Interviewer: Let's begin with the two molecules. The target is large ribosomal subunit protein uL24 from Katanobacteria, possibly just one domain of it, and the binder is an antibody Fv with a heavy chain, HC, and a light chain, LC.

Target sequence: MKIKTNDTVEVITGKDKGTRGSVEKVFPVEKRIVIGGVNIVKRHQKATSNRAGGIIEKPAPINVSNAMLVCPHCDLKTKVGHGDKDGKSVRMCKKCGKEIT

Starting design, HC then LC: VH: QVQLVQSGGGVVQPRRSLRLSCAASGFTFSSFFMHWVRQAPGKGLEWVAVIRFDGDEQYYADSVKGRFTVSRDNSKNTLYLQMNSLRAEDTSVYYCARLTSYKPPPGAEDENGSTWGQGTLVTVSS VL: QPVLTQPPSASGSPGQRVTISCSGSSSNIGDHYVNWYQQLPGTAPKLLIYSDDDRASGVPDRFSGSKSGTSASLAISGLQSEDEAVYYCAAKDSINVHEWVFGGGTKLTVL

The predicted pose of the binder on its target:
Amino acid sequence: MKIKTNDTVEVITGKDKGTRGSVEKVFPVEKRIVIGGVNIVKRHQKATSNRAGGIIEKPAPINVSNAMLVCPHCDLKTKVGHGDKDGKSVRMCKKCGKEIT
Amino acid sequence: QVQLVQSGGGVVQPRRSLRLSCAASGFTFSSFFMHWVRQAPGKGLEWVAVIRFDGDEQYYADSVKGRFTVSRDNSKNTLYLQMNSLRAEDTSVYYCARLTSYKPPPGAEDENGSTWGQGTLVTVSS
Amino acid sequence: QPVLTQPPSASGSPGQRVTISCSGSSSNIGDHYVNWYQQLPGTAPKLLIYSDDDRASGVPDRFSGSKSGTSASLAISGLQSEDEAVYYCAAKDSINVHEWVFGGGTKLTVL
Repeated sequence: MKIKTNDTVEVITGKDKGTRGSVEKVFPVEKRIVIGGVNIVKRHQKATSNRAGGIIEKPAPINVSNAMLVCPHCDLKTKVGHGDKDGKSVRMCKKCGKEIT
Repeated sequence: QVQLVQSGGGVVQPRRSLRLSCAASGFTFSSFFMHWVRQAPGKGLEWVAVIRFDGDEQYYADSVKGRFTVSRDNSKNTLYLQMNSLRAEDTSVYYCARLTSYKPPPGAEDENGSTWGQGTLVTVSS
Repeated sequence: QPVLTQPPSASGSPGQRVTISCSGSSSNIGDHYVNWYQQLPGTAPKLLIYSDDDRASGVPDRFSGSKSGTSASLAISGLQSEDEAVYYCAAKDSINVHEWVFGGGTKLTVL
């Protein structure tokens, strides 16, 4: 999975198209991500003996194919390439060629 | 309200220096790349420089590279352009700008992704 | 020379529809979103359209943007006298990845 937690991404399809946000969580097996401020849904949280119930808003997962990484060096949404640094695979911006850490 | 307020222009002789300032308000300044764009009298817009959101990287148009320095002070929400070795062809209105082609999430601190300062005239004449 | 090509002028009568073209290449318009800016005389540019076809906040729906391939278009319907301005298209560039490129501007006259 090329997208990591804390990456900035831009949504490229759907009602949130063109919106940028931070990746809060990654689900690698499902190929889904949670982006702050994107795909906001309302959840009814049931009361328990220790906690009052209510309605909360939280971002729901979206398919990773619906977002692109935003390079922190050139501020462009980009496909992610791979490079080698000291024997480890690193992510590379295909637009500017710099490592994305 | 998102706002960029500029200062520091004027009339200056060739080979002299001038520093432009751009004070930001109404948005999280430290989250955005910031740009300088200039416009010669009666001409179109020309991109000049960009600085990364944290100030760690700066990039310049070939026409100003080596003479101009863009900087920022995120604690003061202020963008700067130091212009050295000024030439007559640098005569322009200089705009600071937040240039983006994306939108922030709903309910974010601003509704638009692009905002321009009011412009500052720099005239370089002997 | 501007990287993006626009006609230098356009005109129309009140109530009519006018379109302004913007021609680029695969490295700019073909690969990146297009913004449109309106510059009224003596003022800074103001965002009209971002992300090819989305109107900025407060922009009337008679302004619309579109893109096909390496060309973009701004359409203004129901033309009004206050629409008299210079209009610029703009995009990022994949060759010079840090800069924005602009069209030469189109001076719109309302007859």

Interviewer: How does the starting design sit on the target?

Designer: Residues are counted straight along each chain, not in an antibody numbering scheme. In the model, HC covers one side of the site. Phe33 and Phe53 pack against target Pro72, Arg52 hydrogen-bonds to that proline's backbone, and Glu57 pairs with target His73 and Lys98. Tyr59 also hydrogen-bonds to Lys98. In the third heavy loop, the backbone of Lys103 pairs with the backbones of target Gly18 and Arg20. LC covers the stretch from Cys74 to Lys77 and reaches Lys95 and Cys96, with Val97 making the broadest contact. All of this, structures and effects alike, is computed by a structural model; it is plausible but has not been tested in the laboratory.

Interviewer: The first mutation is HC R52I, in the second heavy loop. What happens?

Designer: The modelled interaction gets much weaker, so the starting design remains the best design so far. Arg52 holds the backbone of target Pro72 through its side chain. Isoleucine is greasy and cannot form that hydrogen bond, which probably contributes, and the model no longer finds a placement it trusts.

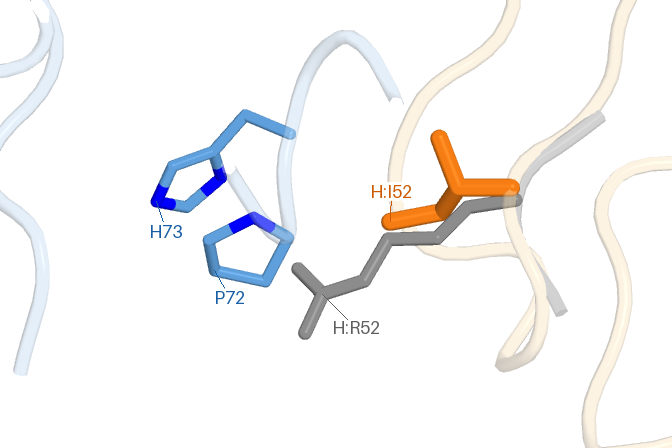
HC R52I, with the old side chain in gray, the new one in orange and target Pro72 and His73 in blue, laid onto the earlier design's pose. Each close-up shows one of several predicted models, with close polar atoms joined by dashes; only those that persist from model to model count as bonds in the text.

Interviewer: Now LC D31F, in the first light loop, also made in the starting design.

Designer: That mutant is predicted to bind much more weakly, and it is dropped. Asp31 has no steady contact with the target here, so the contacts don't explain the size of the loss. Swapping a small acid for a bulky aromatic again leaves no reliable pose.

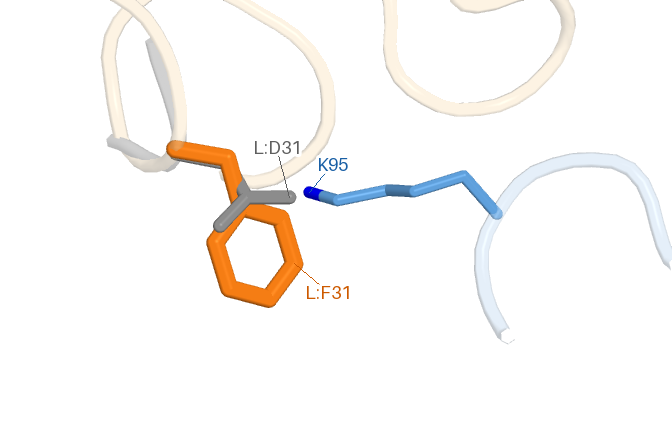
LC D31F laid onto the earlier design's pose, with target Lys95.

Interviewer: In the third light loop, Ser94 sits near target Lys95 with hardly any contact. What does S94E do?

Designer: The modelled interaction stays about the same, so the mutation isn't kept. Glutamate does form a salt bridge with Lys95, and LC Tyr33 gains a hydrogen bond to target Glu10. On this evidence, a new charge pair alone doesn't guarantee a gain.

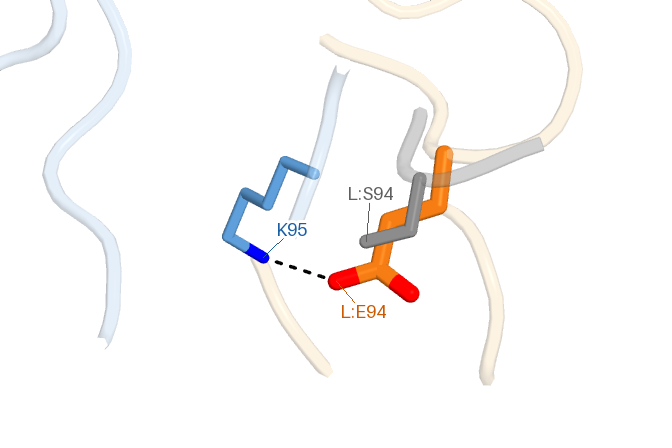
LC S94E beside target Lys95.

Interviewer: Back to the second heavy loop, where Phe53 lies against Pro72. The mutation is F53M.

Designer: There is essentially no change in predicted strength, and the starting design stands. Methionine makes no steady contact, and neighbouring Arg52 loses its hydrogen bond to the Pro72 backbone. Since those losses cost so little, the ring at 53 is probably not a main support of this interface.

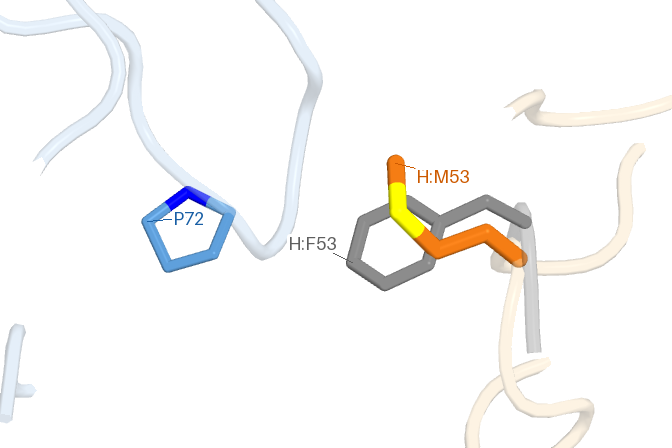
HC F53M near target Pro72.

Interviewer: Position 94 of LC again, this time with aspartate: S94D in the starting design.

Designer: This one makes the modelled interaction stronger, and it becomes the best design so far. Like glutamate, aspartate forms a salt bridge with target Lys95, but it also packs against that lysine. The shorter acid may simply fit the space better.

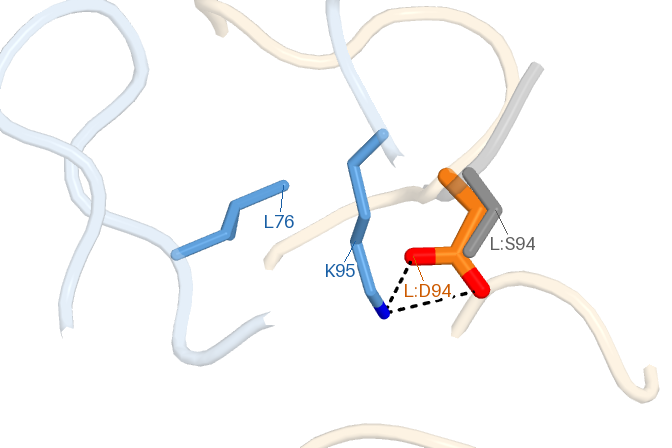
LC S94D, with target Leu76 and Lys95.

Interviewer: With Asp94 in place, the next mutation is LC K92R, in the same loop. Lys92 packs on target Leu76.

Designer: The modelled interaction gets stronger again, and K92R is carried forward alongside S94D. Arginine keeps the packing on Leu76 and adds hydrogen bonds from its side chain to the backbones of Cys74 and Asp75. Its larger polar group probably lets it do both jobs, even though HC Lys103 loses some packing on Gly18.

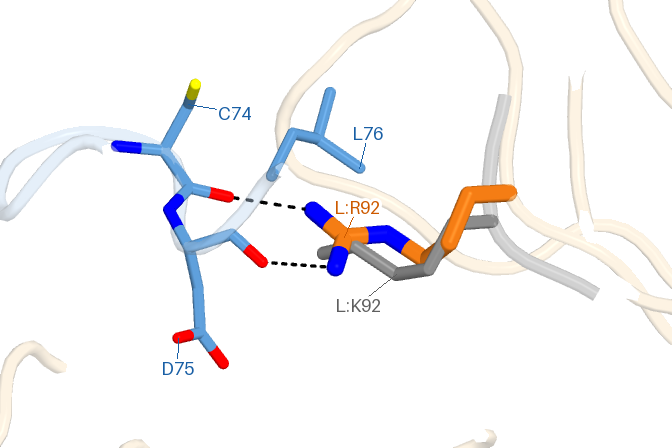
LC K92R, with target Cys74, Asp75 and Leu76.

Interviewer: HC Lys103 is in the third heavy loop, its backbone paired with Gly18 and Arg20 and its side chain against Thr19. What does K103T do?

Designer: It leaves the modelled interaction much weaker, with no dependable pose, so it is rejected. Threonine also has a backbone that could pair, so the listed contacts don't fully account for the drop. Losing the long side chain's packing may be part of it.

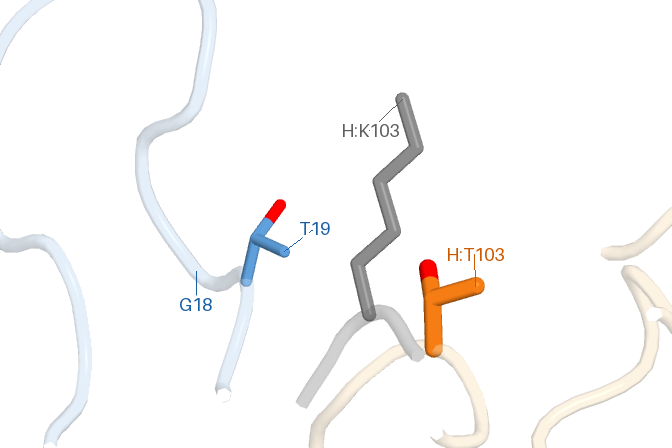
HC K103T laid onto the earlier design's pose, with target Gly18 and Thr19.

Interviewer: HC Tyr59, in the second heavy loop, hydrogen-bonds to target Lys98. Next is Y59K.

Designer: Weaker, according to the model, and not adopted. The bond to Lys98 disappears, as does Arg52's bond to the Pro72 backbone, while Lys103 regains packing on Gly18. Placing one lysine near another probably works against the contact, because like charges repel.

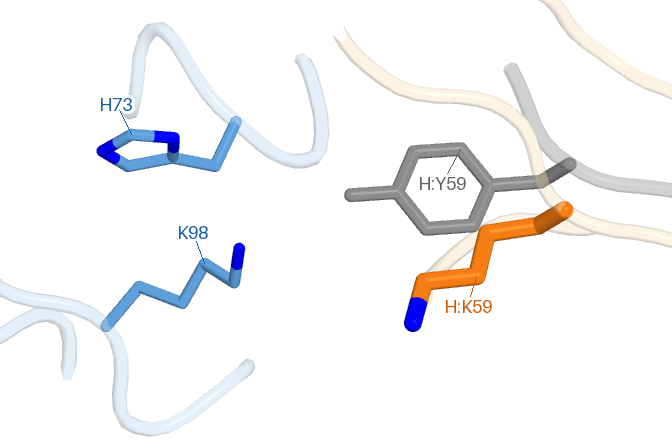
HC Y59K, with target His73 and Lys98.

Interviewer: HC Arg52 now hydrogen-bonds to both the Pro72 backbone and His73. How does R52H fare?

Designer: The modelled interaction gets much weaker, and arginine stays. Histidine keeps the bond to the Pro72 backbone but loses the one to His73. Contacts fade elsewhere too: Phe53 on Pro72, Lys103 with Arg20, and LC Arg92 with Asp75. The smaller side chain probably can't replace all that arginine does here.

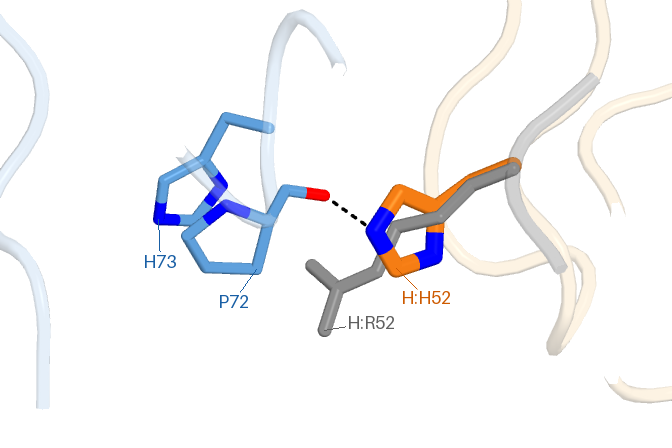
HC R52H, with target Pro72 and His73.

Interviewer: Tyr59 once more, but with the side chain removed altogether: HC Y59G.

Designer: Much weaker in the model, so the best design so far is unchanged. The hydrogen bond to Lys98 is lost, and glycine has no side chain to offer anything in return. Renewed packing of Lys103 on Gly18 doesn't make up for it.

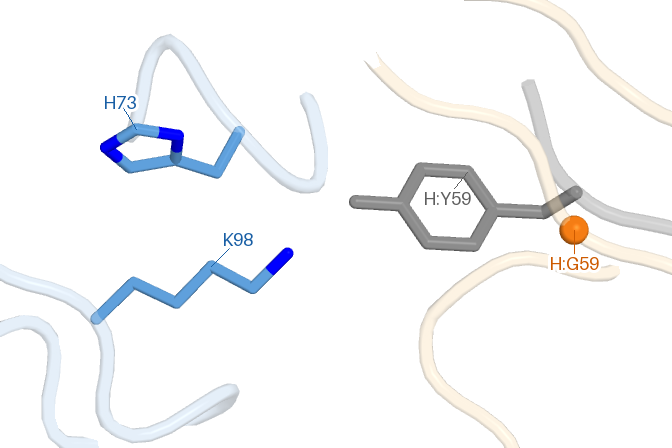
HC Y59G, with target His73 and Lys98.

Interviewer: HC Pro104 lies next to Lys103 and only grazes target Thr19. The mutation is P104L.

Designer: The modelled interaction gets stronger, and P104L joins S94D and K92R in the best design so far. Leucine itself touches the target no more than proline did. The changes are nearby: HC Lys103 and LC Tyr33 both now pack on Gly18, while Arg52 gives up the Pro72 backbone but keeps His73. The benefit may be indirect, though the contacts don't settle it.

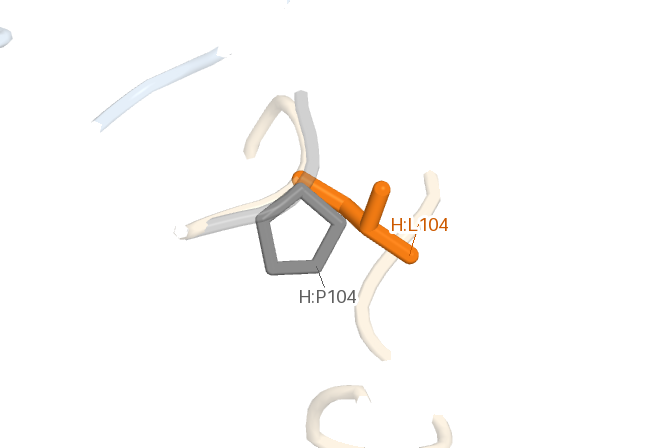
HC P104L, with no target residue close enough to be drawn.

Interviewer: LC Tyr33, in the first light loop, now packs on Gly18. What about Y33R?

Designer: The modelled interaction weakens, and tyrosine is retained. Arginine gains a salt bridge with target Glu10 but loses the packing on Gly18 and brings its positive charge close to Lys77. That repulsion probably offsets the new pair. Meanwhile HC Arg52 trades His73 for the Pro72 backbone.

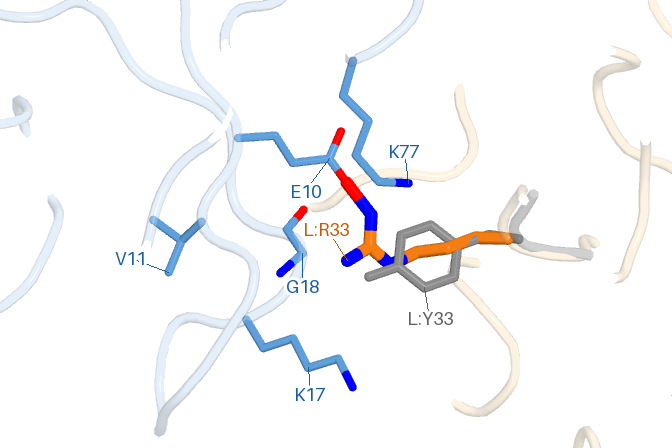
LC Y33R, with target Glu10, Val11, Lys17, Gly18 and Lys77.

Interviewer: HC Arg52 again, now bonded to His73 alone. The mutation is R52T.

Designer: A weaker interaction is predicted, and the mutant is set aside. Threonine only grazes Pro72 and His73, and the hydrogen bond is gone. It is polar but short, so it probably falls short of arginine's role. New packing of Phe33 on Cys74 doesn't compensate.

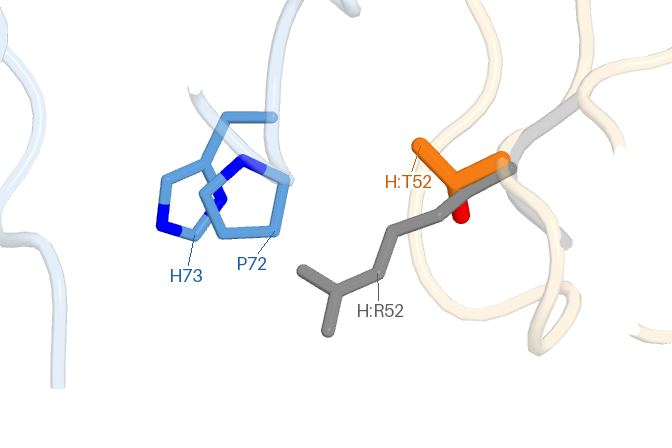
HC R52T, with target Pro72 and His73.

Interviewer: And a large aromatic at the same position, HC R52W?

Designer: The model puts this mutant much lower, so Arg52 remains. Tryptophan does pack on His73, but the hydrogen bond is lost and neighbouring Glu57 loses both its bond to His73 and its packing there. The bulky ring may be displacing a better partner.

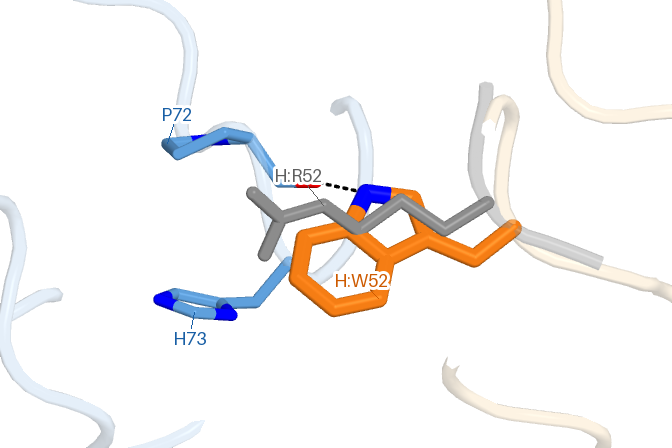
HC R52W, with target Pro72 and His73.

Interviewer: That brings in Glu57 itself, which contacts His73 and forms a salt bridge with Lys98. What does HC E57W do?

Designer: It makes the modelled interaction much weaker, without a pose worth trusting, and it is discarded. Tryptophan has no negative charge to pair with Lys98, which is the likeliest reason.

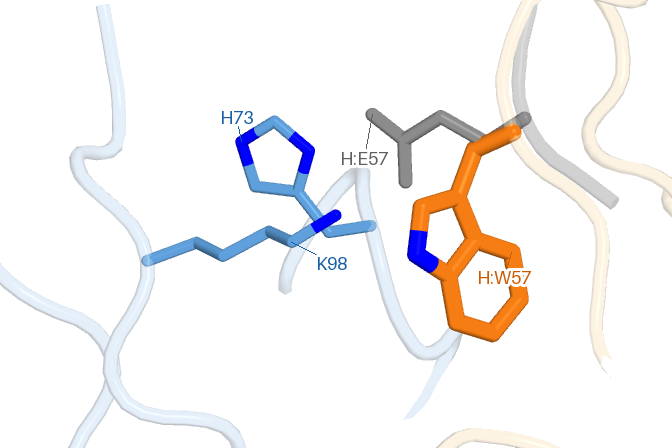
HC E57W laid onto the earlier design's pose, with target His73 and Lys98.

Interviewer: LC Arg92 came in earlier, in place of lysine. What if its charge is reversed, with R92E?

Designer: Much weaker again in the model, and the binding pose becomes uncertain, so arginine stays. The original lysine and the arginine are both positive; glutamate is negative and would sit near target Asp75, where repulsion is a reasonable suspicion.

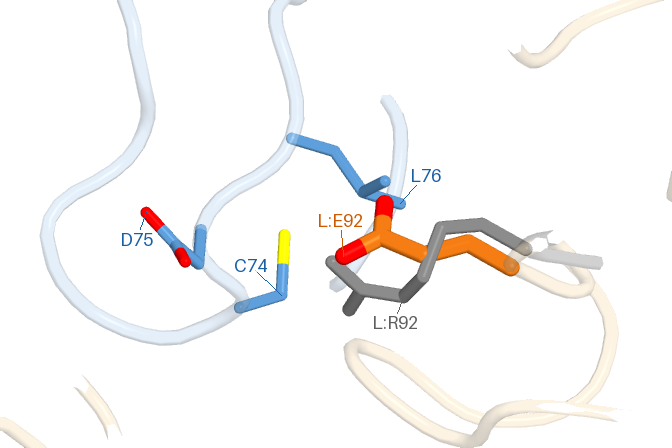
LC R92E laid onto the earlier design's pose, with target Cys74, Asp75 and Leu76.

Interviewer: LC Val97, in the third light loop, packs on Cys74, Leu76, Lys95 and Cys96. The mutation is V97G.

Designer: The modelled interaction becomes much weaker, and valine is kept. Glycine only grazes Cys74 and Leu76, and Asp94 loses its packing on Lys95. A new hydrogen bond from Tyr33 to Glu10 doesn't rescue it. Losing the greasy side chain is the probable cause.

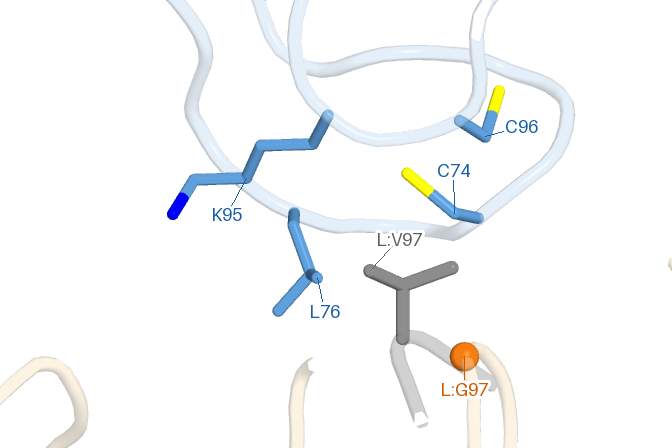
LC V97G, with target Cys74, Leu76, Lys95 and Cys96.

Interviewer: So which design comes out on top?

Designer: The one carrying LC S94D/K92R and HC P104L. Its modelled interaction is far stronger than the starting design's, and the model is confident in its pose.

Final design, HC then LC: VH: QVQLVQSGGGVVQPRRSLRLSCAASGFTFSSFFMHWVRQAPGKGLEWVAVIRFDGDEQYYADSVKGRFTVSRDNSKNTLYLQMNSLRAEDTSVYYCARLTSYKLPPGAEDENGSTWGQGTLVTVSS VL: QPVLTQPPSASGSPGQRVTISCSGSSSNIGDHYVNWYQQLPGTAPKLLIYSDDDRASGVPDRFSGSKSGTSASLAISGLQSEDEAVYYCAARDDINVHEWVFGGGTKLTVL

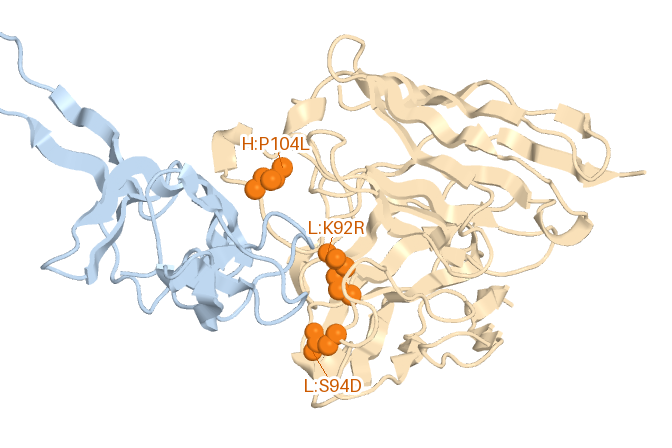
The whole final complex, with the target in pale blue, the binder in pale orange and the side chains that differ from the start as orange spheres.

Interviewer: What does this target want from a binder?

Designer: The predictions favor acids facing its lysines. HC Glu57 answers Lys98, and LC Asp94 answers Lys95, where aspartate does better than glutamate. They favor arginine at HC 52, since isoleucine, histidine, threonine and tryptophan all weaken the interaction, and at LC 92, where lysine is weaker and glutamate much worse. HC 59 wants tyrosine rather than lysine or glycine, and LC 97 wants a compact greasy side chain such as valine, not glycine. LC 33 prefers tyrosine to arginine.

In the third heavy loop, Lys103 is best kept and leucine suits 104, though the contacts explain neither fully. HC 53 seems tolerant, at least of methionine. At LC 31, phenylalanine is best avoided; in the final model, Asp31 forms a salt bridge with Lys95.

The general caution is to avoid putting positive charge beside Lys77 or Lys98, and not to count on one new contact. Glutamate at LC 94, arginine at LC 33 and tryptophan at HC 52 each gain one, yet none improves the predicted interaction.